# Changes to a nanobody against a bacterial winged helix protein

The target was a bacterial winged helix DNA-binding domain-containing protein.

Target sequence: MARSGAARRAAGEERPAAPALAGVRGAAAGTAPELDQLVHERVRLGIVSALAVNESLSFAELKALLQASDGNLSVHARKLEDAGYVACTKGFEGRVPRTDYRLTAEGRRALERYLDHMEALIRATRDR

Starting nanobody, numbered sequentially along the chain: QVQLQESGGGLVQAGSSLRLACAATGSIPFYLFMGWYRQAPGKQRGMVAIIINFDIPNYADSVKGRFTISRDNAKNTVYLQMNSLKPEDTATYYCHATVLQRVGGGYTIDKYWGQGTQVTVSS

Predicted structure:
Amino acid sequence: MARSGAARRAAGEERPAAPALAGVRGAAAGTAPELDQLVHERVRLGIVSALAVNESLSFAELKALLQASDGNLSVHARKLEDAGYVACTKGFEGRVPRTDYRLTAEGRRALERYLDHMEALIRATRDR
Amino acid sequence: QVQLQESGGGLVQAGSSLRLACAATGSIPFYLFMGWYRQAPGKQRGMVAIIINFDIPNYADSVKGRFTISRDNAKNTVYLQMNSLKPEDTATYYCHATVLQRVGGGYTIDKYWGQGTQVTVSS
Repeated sequence: MARSGAARRAAGEERPAAPALAGVRGAAAGTAPELDQLVHERVRLGIVSALAVNESLSFAELKALLQASDGNLSVHARKLEDAGYVACTKGFEGRVPRTDYRLTAEGRRALERYLDHMEALIRATRDR
Repeated sequence: QVQLQESGGGLVQAGSSLRLACAATGSIPFYLFMGWYRQAPGKQRGMVAIIINFDIPNYADSVKGRFTISRDNAKNTVYLQMNSLKPEDTATYYCHATVLQRVGGGYTIDKYWGQGTQVTVSS
């Protein structure tokens, strides 16, 4: 059941993890708080973080900022939109189609809850 | 509150390398962005390199392939390795952090800047 990253190409490399116990990703049964799995993904966390700082960003700006492929960004942005964490506005820049994203109030709260959960995990590791 | 302290600047010849360090101290916020901006005399301050969250780097076009940003999350320190320096890299380099920080019953997004470190590249 390990859903380690979306793209096959990223499956072989581990990111620096939060200071959870070594080797306990599969055995993290002792983890008290639940991390929001929509937010706890490298690209999606990047999207929410970028949109928390910037009022809105276009698809092109997010792609450049996060160094993501079109397909990867589109899939992750759609998951966040379906969950109500980001909102999408479609329009035009001149004659060119343009899609803009912004963080919803629910998405901002999800990021904040994620931070609370991360801090609780760090604290639990230290208190062992 | 977060305090940012830069080090590693100096005067070097074109083609040389420098490594900047920025140590963050104080309370433990969640770092949304952390990295480096620079400002040359008469110019606006511009992004050089940042790390988004834990490990996603982003670079200004003018430094891609020459500069490398890295972060030691355990030490809350970010580094900028600057190779193949050019006279146009001459600027004051500022460490920057944008954080999500718990304040009372909520969160704020706060921005912090270091004091700056001078990098001068002579031809």

Every structure and every effect on binding described here was computed, not measured.

Step 1. Asn53 to Tyr and Phe54 to Leu changed neighbours in the binder's CDR2. Both original residues lay against target Leu45, and Asn53 also hydrogen-bonded to target Ser49 and the Gly46 backbone. Judged against the starting design, the pair greatly diminished predicted binding and was discarded. The variant could not be placed reliably on the target. A tyrosine ring may not fit where a small amide approached the helix so closely, though the two changes were not separated.

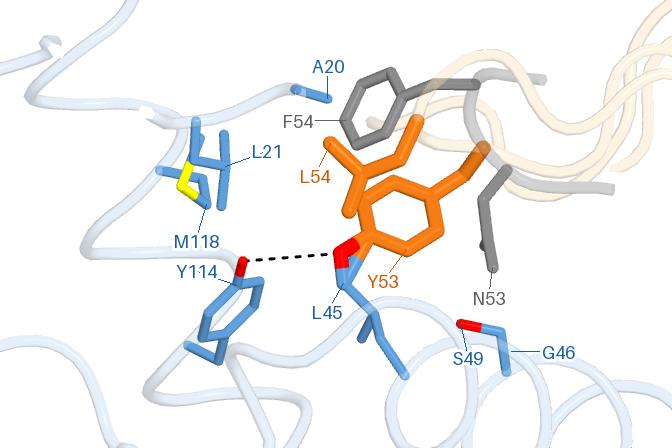
Binder Asn53 to Tyr and Phe54 to Leu, with old side chains gray, new ones orange, and target residues including Leu45, Gly46 and Ser49 blue. Dashes in these pictures mark polar contacts in a single prediction; the description keeps to bonds found in a majority of the models.

Step 2. Met34 to Leu in CDR1 came with Tyr107 to Trp in CDR3. Met34 had no steady contact, while Tyr107 rested on target Glu112, Leu115 and Asp116, hydrogen-bonding to Asp116 and, through its backbone, to Arg108. Predicted binding improved, making this the best design so far. In a shifted pose, Trp107 kept Glu112, Leu115 and the Asp116 bond, lost the Arg108 bond and reached target Glu119. An indole plausibly covers more helix while still donating a hydrogen bond, but Leu34, which stayed off the target, may have helped indirectly.

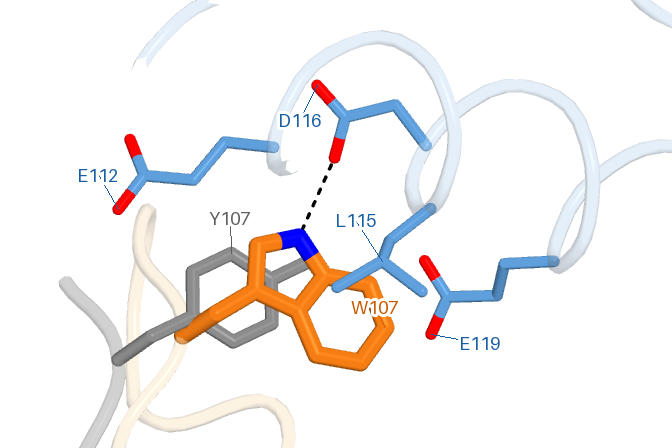
Binder Tyr107 to Trp beside target Glu112, Leu115, Asp116 and Glu119, with the old binder laid onto the new pose.

Step 3. Phe30 to Leu and Ile52 to Val trimmed two hydrophobic binder residues. Phe30 had touched target Leu115 and Met118, and Ile52 target Leu65 and Leu66. The variant was predicted to bind worse and was dropped. It took a different pose, with Leu30 on target Leu45 and Leu115, and Val52 on Leu65 alone. The smaller side chains probably filled these nonpolar patches less completely.

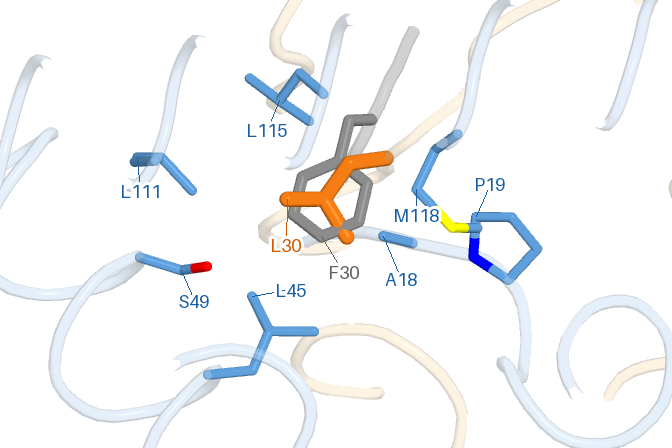
Binder Phe30 to Leu near target Leu45, Leu115 and Met118.

Step 4. Asn58 to Met was paired with Tyr59 to Asp. Binder Asn58 had hydrogen-bonded to the backbone of target Ala64 and Leu65, and Tyr59 had no regular partner. With both changes made, modelled binding went down sharply, and neither was kept. No dependable pose emerged. Methionine cannot replace an amide's bonds to the end of a helix, which may account for part of the loss.

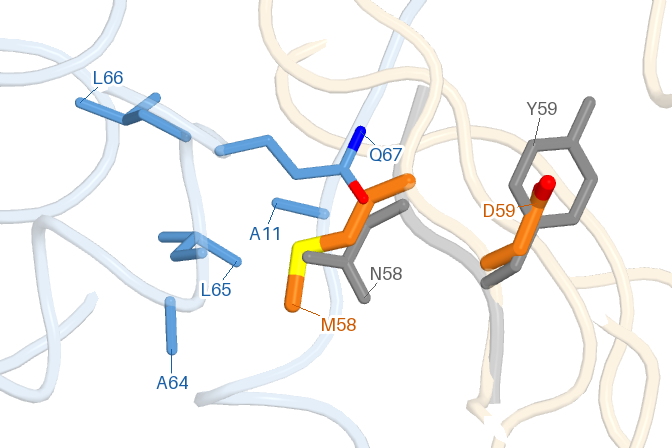
Binder Asn58 to Met and Tyr59 to Asp, laid onto the earlier pose near target Ala64, Leu65 and Gln67.

Step 5. Phe54 to Asp and Ile109 to Leu altered the binder's contacts with target Leu45 and with target Ala52 and Val53, respectively. Against the best design so far, they gave much weaker predicted binding and were set aside. The docking was too uncertain to read. Either a charge beside a leucine or the different branching at position 109 could have been responsible.

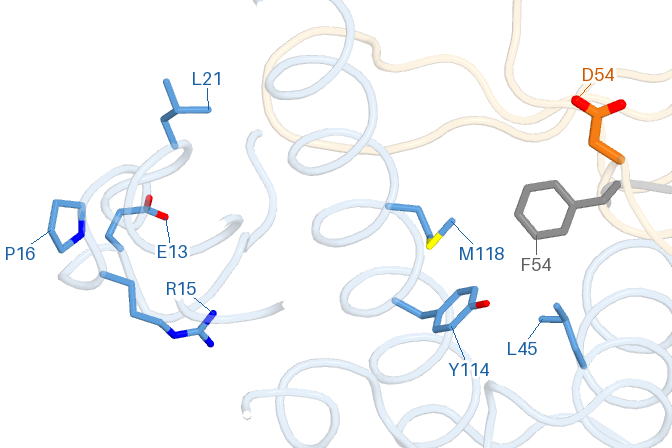
Binder Phe54 to Asp near target Leu45, Tyr114 and Met118.

Step 6. Leu32 to Met accompanied Leu100 to Arg. Binder Leu32 had sat on target Ser49 and Val53, and Leu100 on target Leu111 and Leu115. Computed binding deteriorated greatly, and the pair was rejected. Met32 traded Val53 for Leu115, while Arg100 left Leu111, bonded to the target's Glu112 backbone and formed salt bridges with its Asp116 and Glu119. The pose shifted, and CDR2 gained some contacts but lost others. The new salt bridges apparently did not repay the disturbed hydrophobic packing.

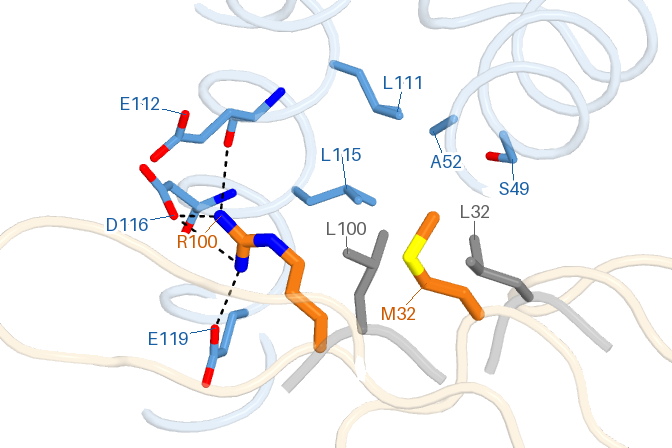
Binder Leu32 to Met and Leu100 to Arg near target Ser49, Leu111, Leu115, Asp116 and Glu119.

Step 7. Phe33 to Ile was combined with Ile51 to Pro. Binder Phe33 had leaned on target Val53, whereas Ile51 made no lasting contact. This variant was one to drop, with far poorer predicted binding and no trustworthy pose. Proline removes a backbone hydrogen-bond donor and may have distorted the strand leading into CDR2, although losing the ring could also have mattered.

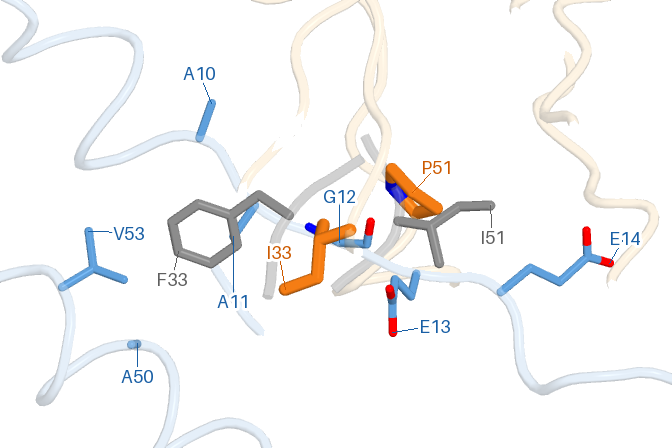
Binder Phe33 to Ile and Ile51 to Pro, laid onto the earlier pose near target Ala50 and Val53.

Step 8. Phe33 to Ser replaced the same ring on target Val53, together with Asp55 to Leu. Binder Asp55 had formed salt bridges with target Arg15 and Arg42, also packing against Arg42 and bonding to it through its own backbone. Expected binding went down steeply, and the changes were abandoned. The model settled on no clear arrangement. Removing a nonpolar contact and a complementary charge together may have cost too much.

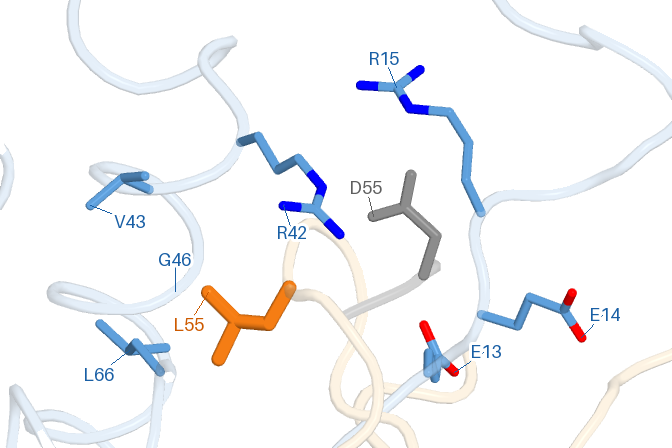
Binder Asp55 to Leu, laid onto the earlier pose near target Arg15 and Arg42.

Step 9. Tyr31 to Phe and Ile50 to Pro involved marginal binder positions: Tyr31 had no steady contact, and Ile50 only grazed target Leu65. Relative to the best design so far, they severely diminished predicted binding and were not retained. The pose was unresolved, and the old contacts do not explain the loss. I would suspect proline's effect on the strand supporting CDR2.

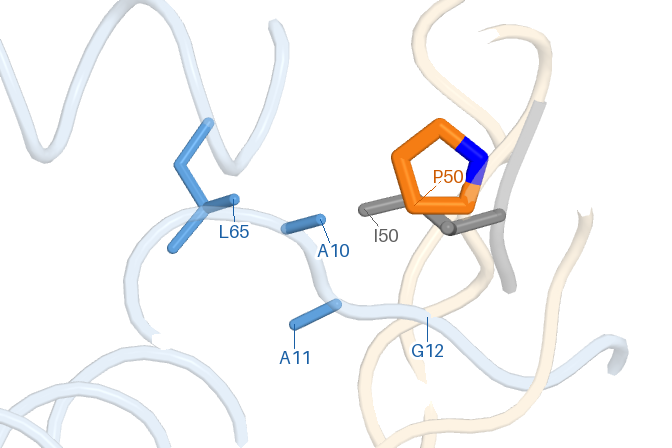
Binder Ile50 to Pro, laid onto the earlier pose near target Leu65.

Step 10. Phe54 to Val and Trp107 to Pro replaced two binder aromatics, the first on target Leu45 and the second along target Glu112, Leu115, Asp116 and Glu119. Modelled binding deteriorated badly, so both aromatics stayed. No reliable complex was obtained. Proline offers neither the indole's surface nor its hydrogen bond and could have bent CDR3, though its effect was not isolated.

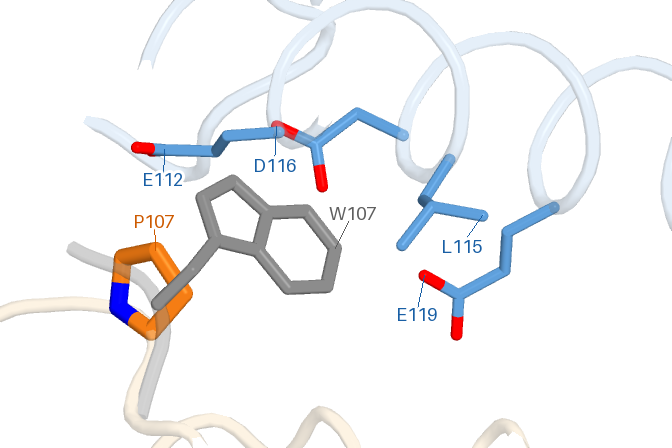
Binder Trp107 to Pro beside target Glu112, Leu115, Asp116 and Glu119.

Step 11. Ile50 to Thr came with Asn53 to Arg. Binder Ile50 had brushed target Leu65, while Asn53 engaged target Leu45, Gly46 and Ser49. The variant was dropped, being predicted to bind far worse. It had no well-defined pose, but a long, charged arginine seems a poor match for the short hydrogen bonds that asparagine made.

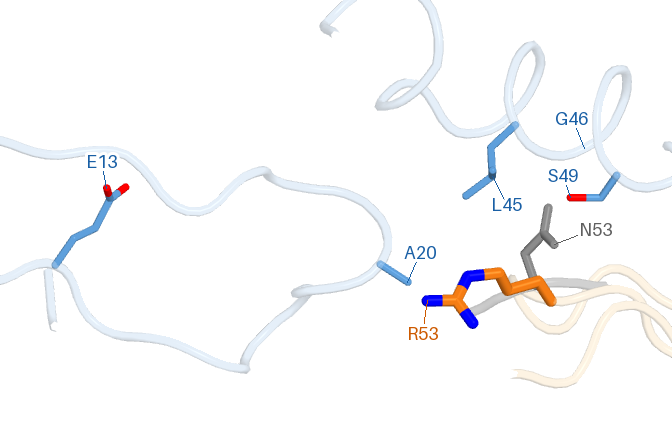
Binder Asn53 to Arg near target Leu45, Gly46 and Ser49.

Step 12. Phe33 to Leu was joined by Ile56 to Pro. Binder Phe33 had contacted target Val53, and Ile56 had lain against target Arg42 and Leu66. With these changes, predicted binding fell a long way, and neither was carried forward. Placement on the target was uncertain. Proline may have reshaped CDR2, and leucine may have substituted poorly for the flat ring.

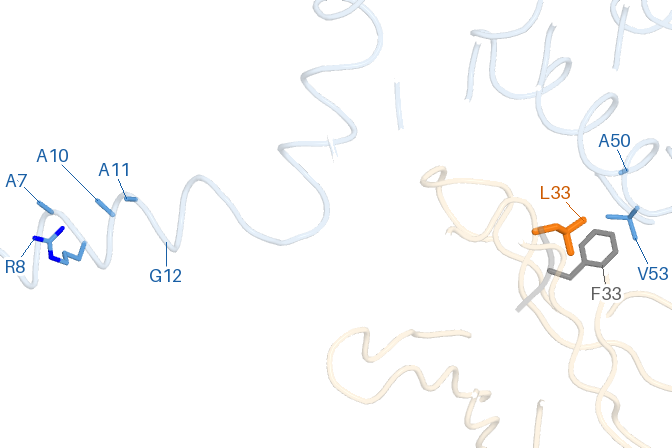
Binder Phe33 to Leu near target Ala50 and Val53.

Step 13. Leu34 to Thr and Ile51 to Asn made two binder residues polar, neither of which had consistently touched the target. Compared with the best design so far, they diminished computed binding and were discarded. The new residues also stayed off the target, yet the pose shifted and CDR2 lost hydrogen bonds to target Gly46 and Gln67, along with Phe54's packing on target Leu45. Such positions usually face a nanobody's core, so the loops may have lost support.

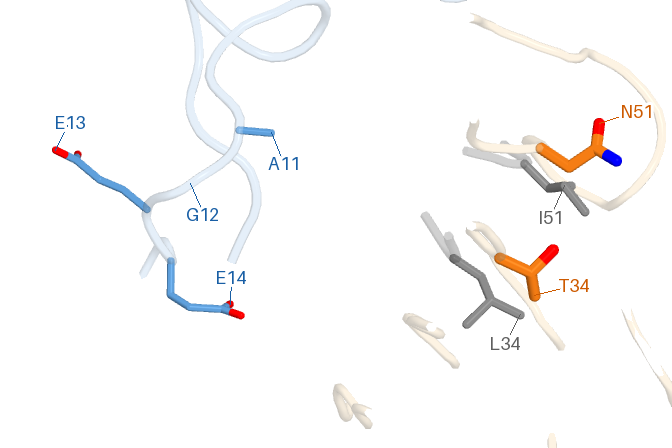
Binder Leu34 to Thr and Ile51 to Asn, with target Ala11, Gly12, Glu13 and Glu14.

Step 14. Phe33 to Ile returned, now with Asn53 to Ala. The binder's ring had touched target Val53, and its amide had bonded to target Gly46 and Ser49 while resting on Leu45. Predicted binding deteriorated markedly, and the pair was rejected. In a shifted pose, Ile33 still reached Val53 and Ala53 still reached Leu45, but both hydrogen bonds were gone. Their loss is the likeliest cause, without clearing Ile33.

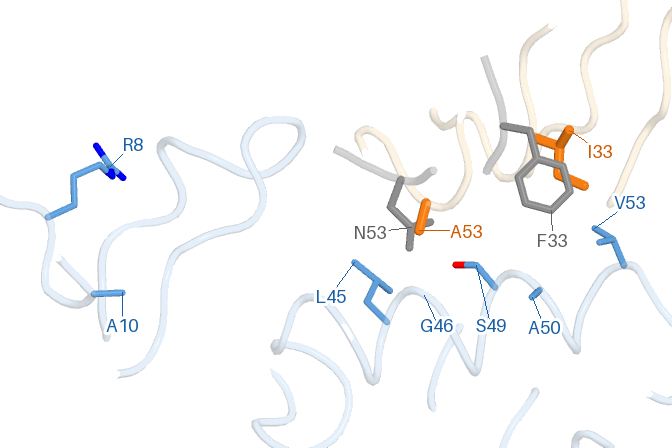
Binder Asn53 to Ala and Phe33 to Ile near target Leu45, Gly46, Ser49 and Val53.

Step 15. Tyr31 to Arg was tried with Phe54 to Asp. Of these binder residues, only Phe54 had a steady partner, target Leu45. The variant brought no real gain or loss in predicted binding and was not adopted. Neither new residue held a contact, and the shifted pose gave up interactions with target Arg42, Gly46 and Val53, so the contacts do not explain the tie. The ring at 54 looked dispensable, which casts suspicion on Ile109 to Leu in step 5, unless Arg31 compensated here.

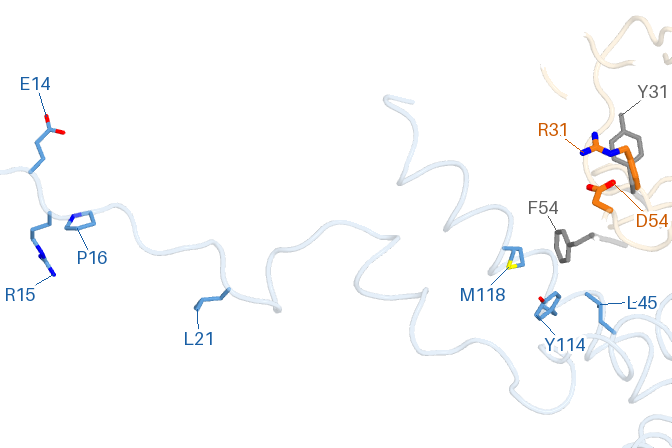
Binder Phe54 to Asp and Tyr31 to Arg, with target Arg15, Leu45, Tyr114 and Met118.

Step 16. Asn53 to Tyr and Leu100 to Tyr put rings where the binder had met target Leu45, Gly46 and Ser49, and target Leu111 and Leu115, respectively. Modelled binding went down heavily, and neither was kept. Tyr100 retained both leucines, but Tyr53 touched only Leu45 and made no hydrogen bonds. As the pose moved, CDR2 also lost backbone bonds to target Arg42 and Gln67 and some packing on Leu66. That pattern points more toward position 53 than position 100.

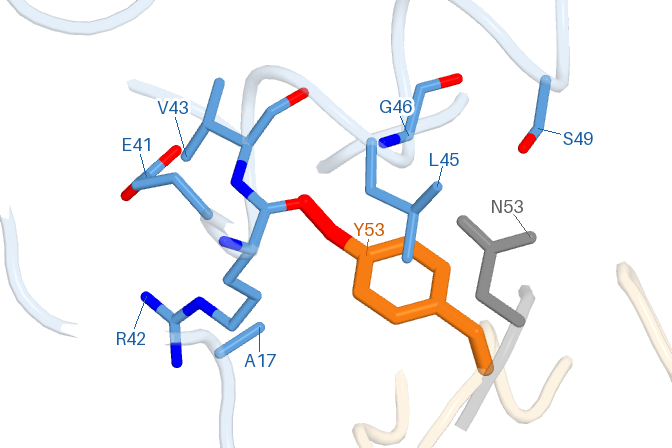
Binder Asn53 to Tyr near target Arg42, Leu45, Gly46 and Ser49.

Step 17. Phe54 to Gly was paired with Leu100 to Met. Binder Phe54 had rested on target Leu45, and Leu100 on target Leu111 and Leu115. Judged against the best design so far, the pair improved predicted binding, and both changes were carried forward. Met100 kept both leucines, and the Gly54 backbone bonded to target Arg42. The pose shifted, costing binder Asp55 its salt bridge to Arg42, Asn53 its bond to target Gly46, and Pro57 its bond to target Gln67. Glycine may have relaxed the turn, or flexible methionine may have fitted better; the contacts alone do not decide.

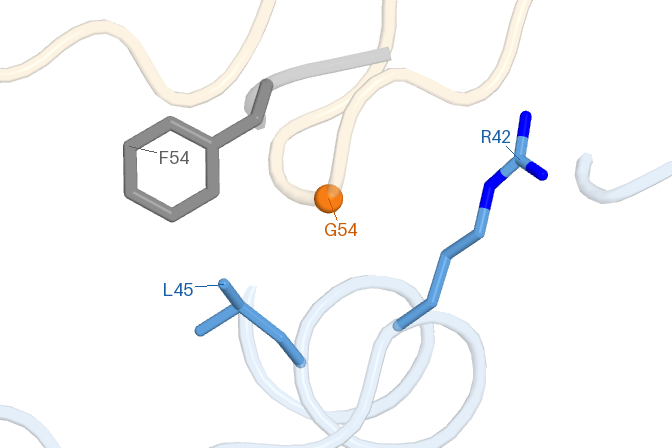
Binder Phe54 to Gly near target Arg42 and Leu45, with the old binder laid onto the new pose.

Step 18. Asp55 to Gln and Pro57 to Gly were made on that design. The binder's Asp55 backbone had bonded to target Arg42, and Pro57 had only skimmed target Arg42 and Gln67. Predicted binding remained comparable, so the changes were not taken up. Both new residues touched the target only lightly. In the shifted pose, binder Asn58 gained a hydrogen bond to Gln67, perhaps offsetting the lost backbone bonds to Arg42 and Leu32's lost contact with target Val53.

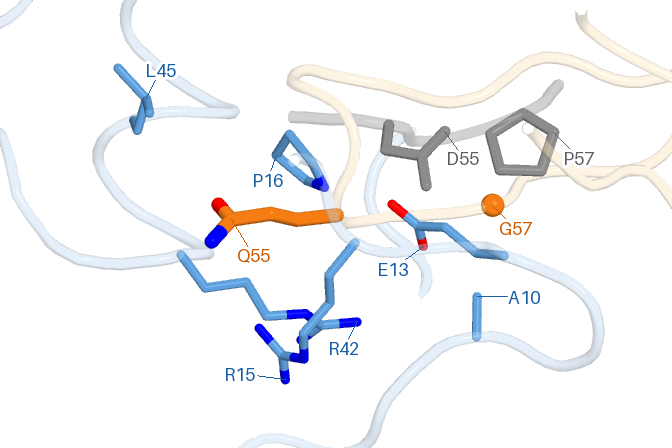
Binder Asp55 to Gln and Pro57 to Gly, with target Pro16, Arg42 and Leu45.

The best design overall came from step 17 and carried Met34 to Leu, Phe54 to Gly, Leu100 to Met and Tyr107 to Trp. It was predicted to bind far better than the start, with a confidently modelled interface.

Final sequence: QVQLQESGGGLVQAGSSLRLACAATGSIPFYLFLGWYRQAPGKQRGMVAIIINGDIPNYADSVKGRFTISRDNAKNTVYLQMNSLKPEDTATYYCHATVMQRVGGGWTIDKYWGQGTQVTVSS

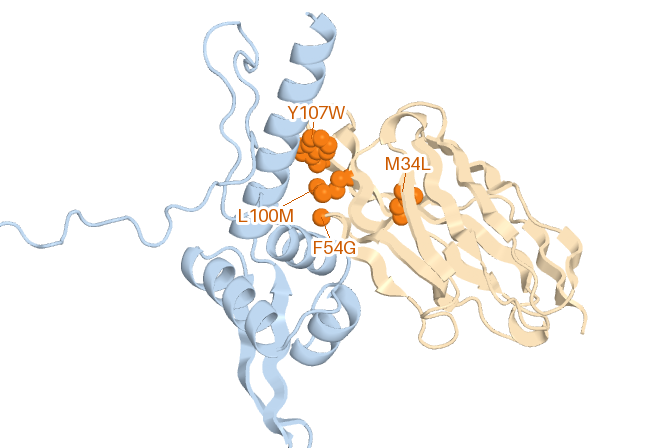
The final complex, with the target pale blue, the binder pale orange and side chains that differ from the start as orange spheres.

The predictions favored a binder that covers the nonpolar faces of the target's helices and adds a few close hydrogen bonds. Around target Leu115, that meant Phe30, a flexible hydrophobic Met100 and a broad Trp107, with binder Arg102 pairing with target Asp116 and Glu119. Binder Leu32, Phe33, Thr98 and Ile109 covered the target stretch from Ser49 to Val53, while binder Ile52 and Ile56 covered target Leu65 and Leu66. Small amides were favored at binder positions 53 and 58, bonding to target Ser49 and to the backbone of target Ala64 and Leu65. Position 54 needed no large side chain, and with glycine there, the charge at 55 appeared optional.

Since the changes came in pairs, the warnings are inferences. The predictions argued against replacing binder Asn53 or Phe33, trimming positions 30 and 52, putting a charge at 100, making the supporting positions 34 and 51 polar, and introducing proline in or beside the binding loops.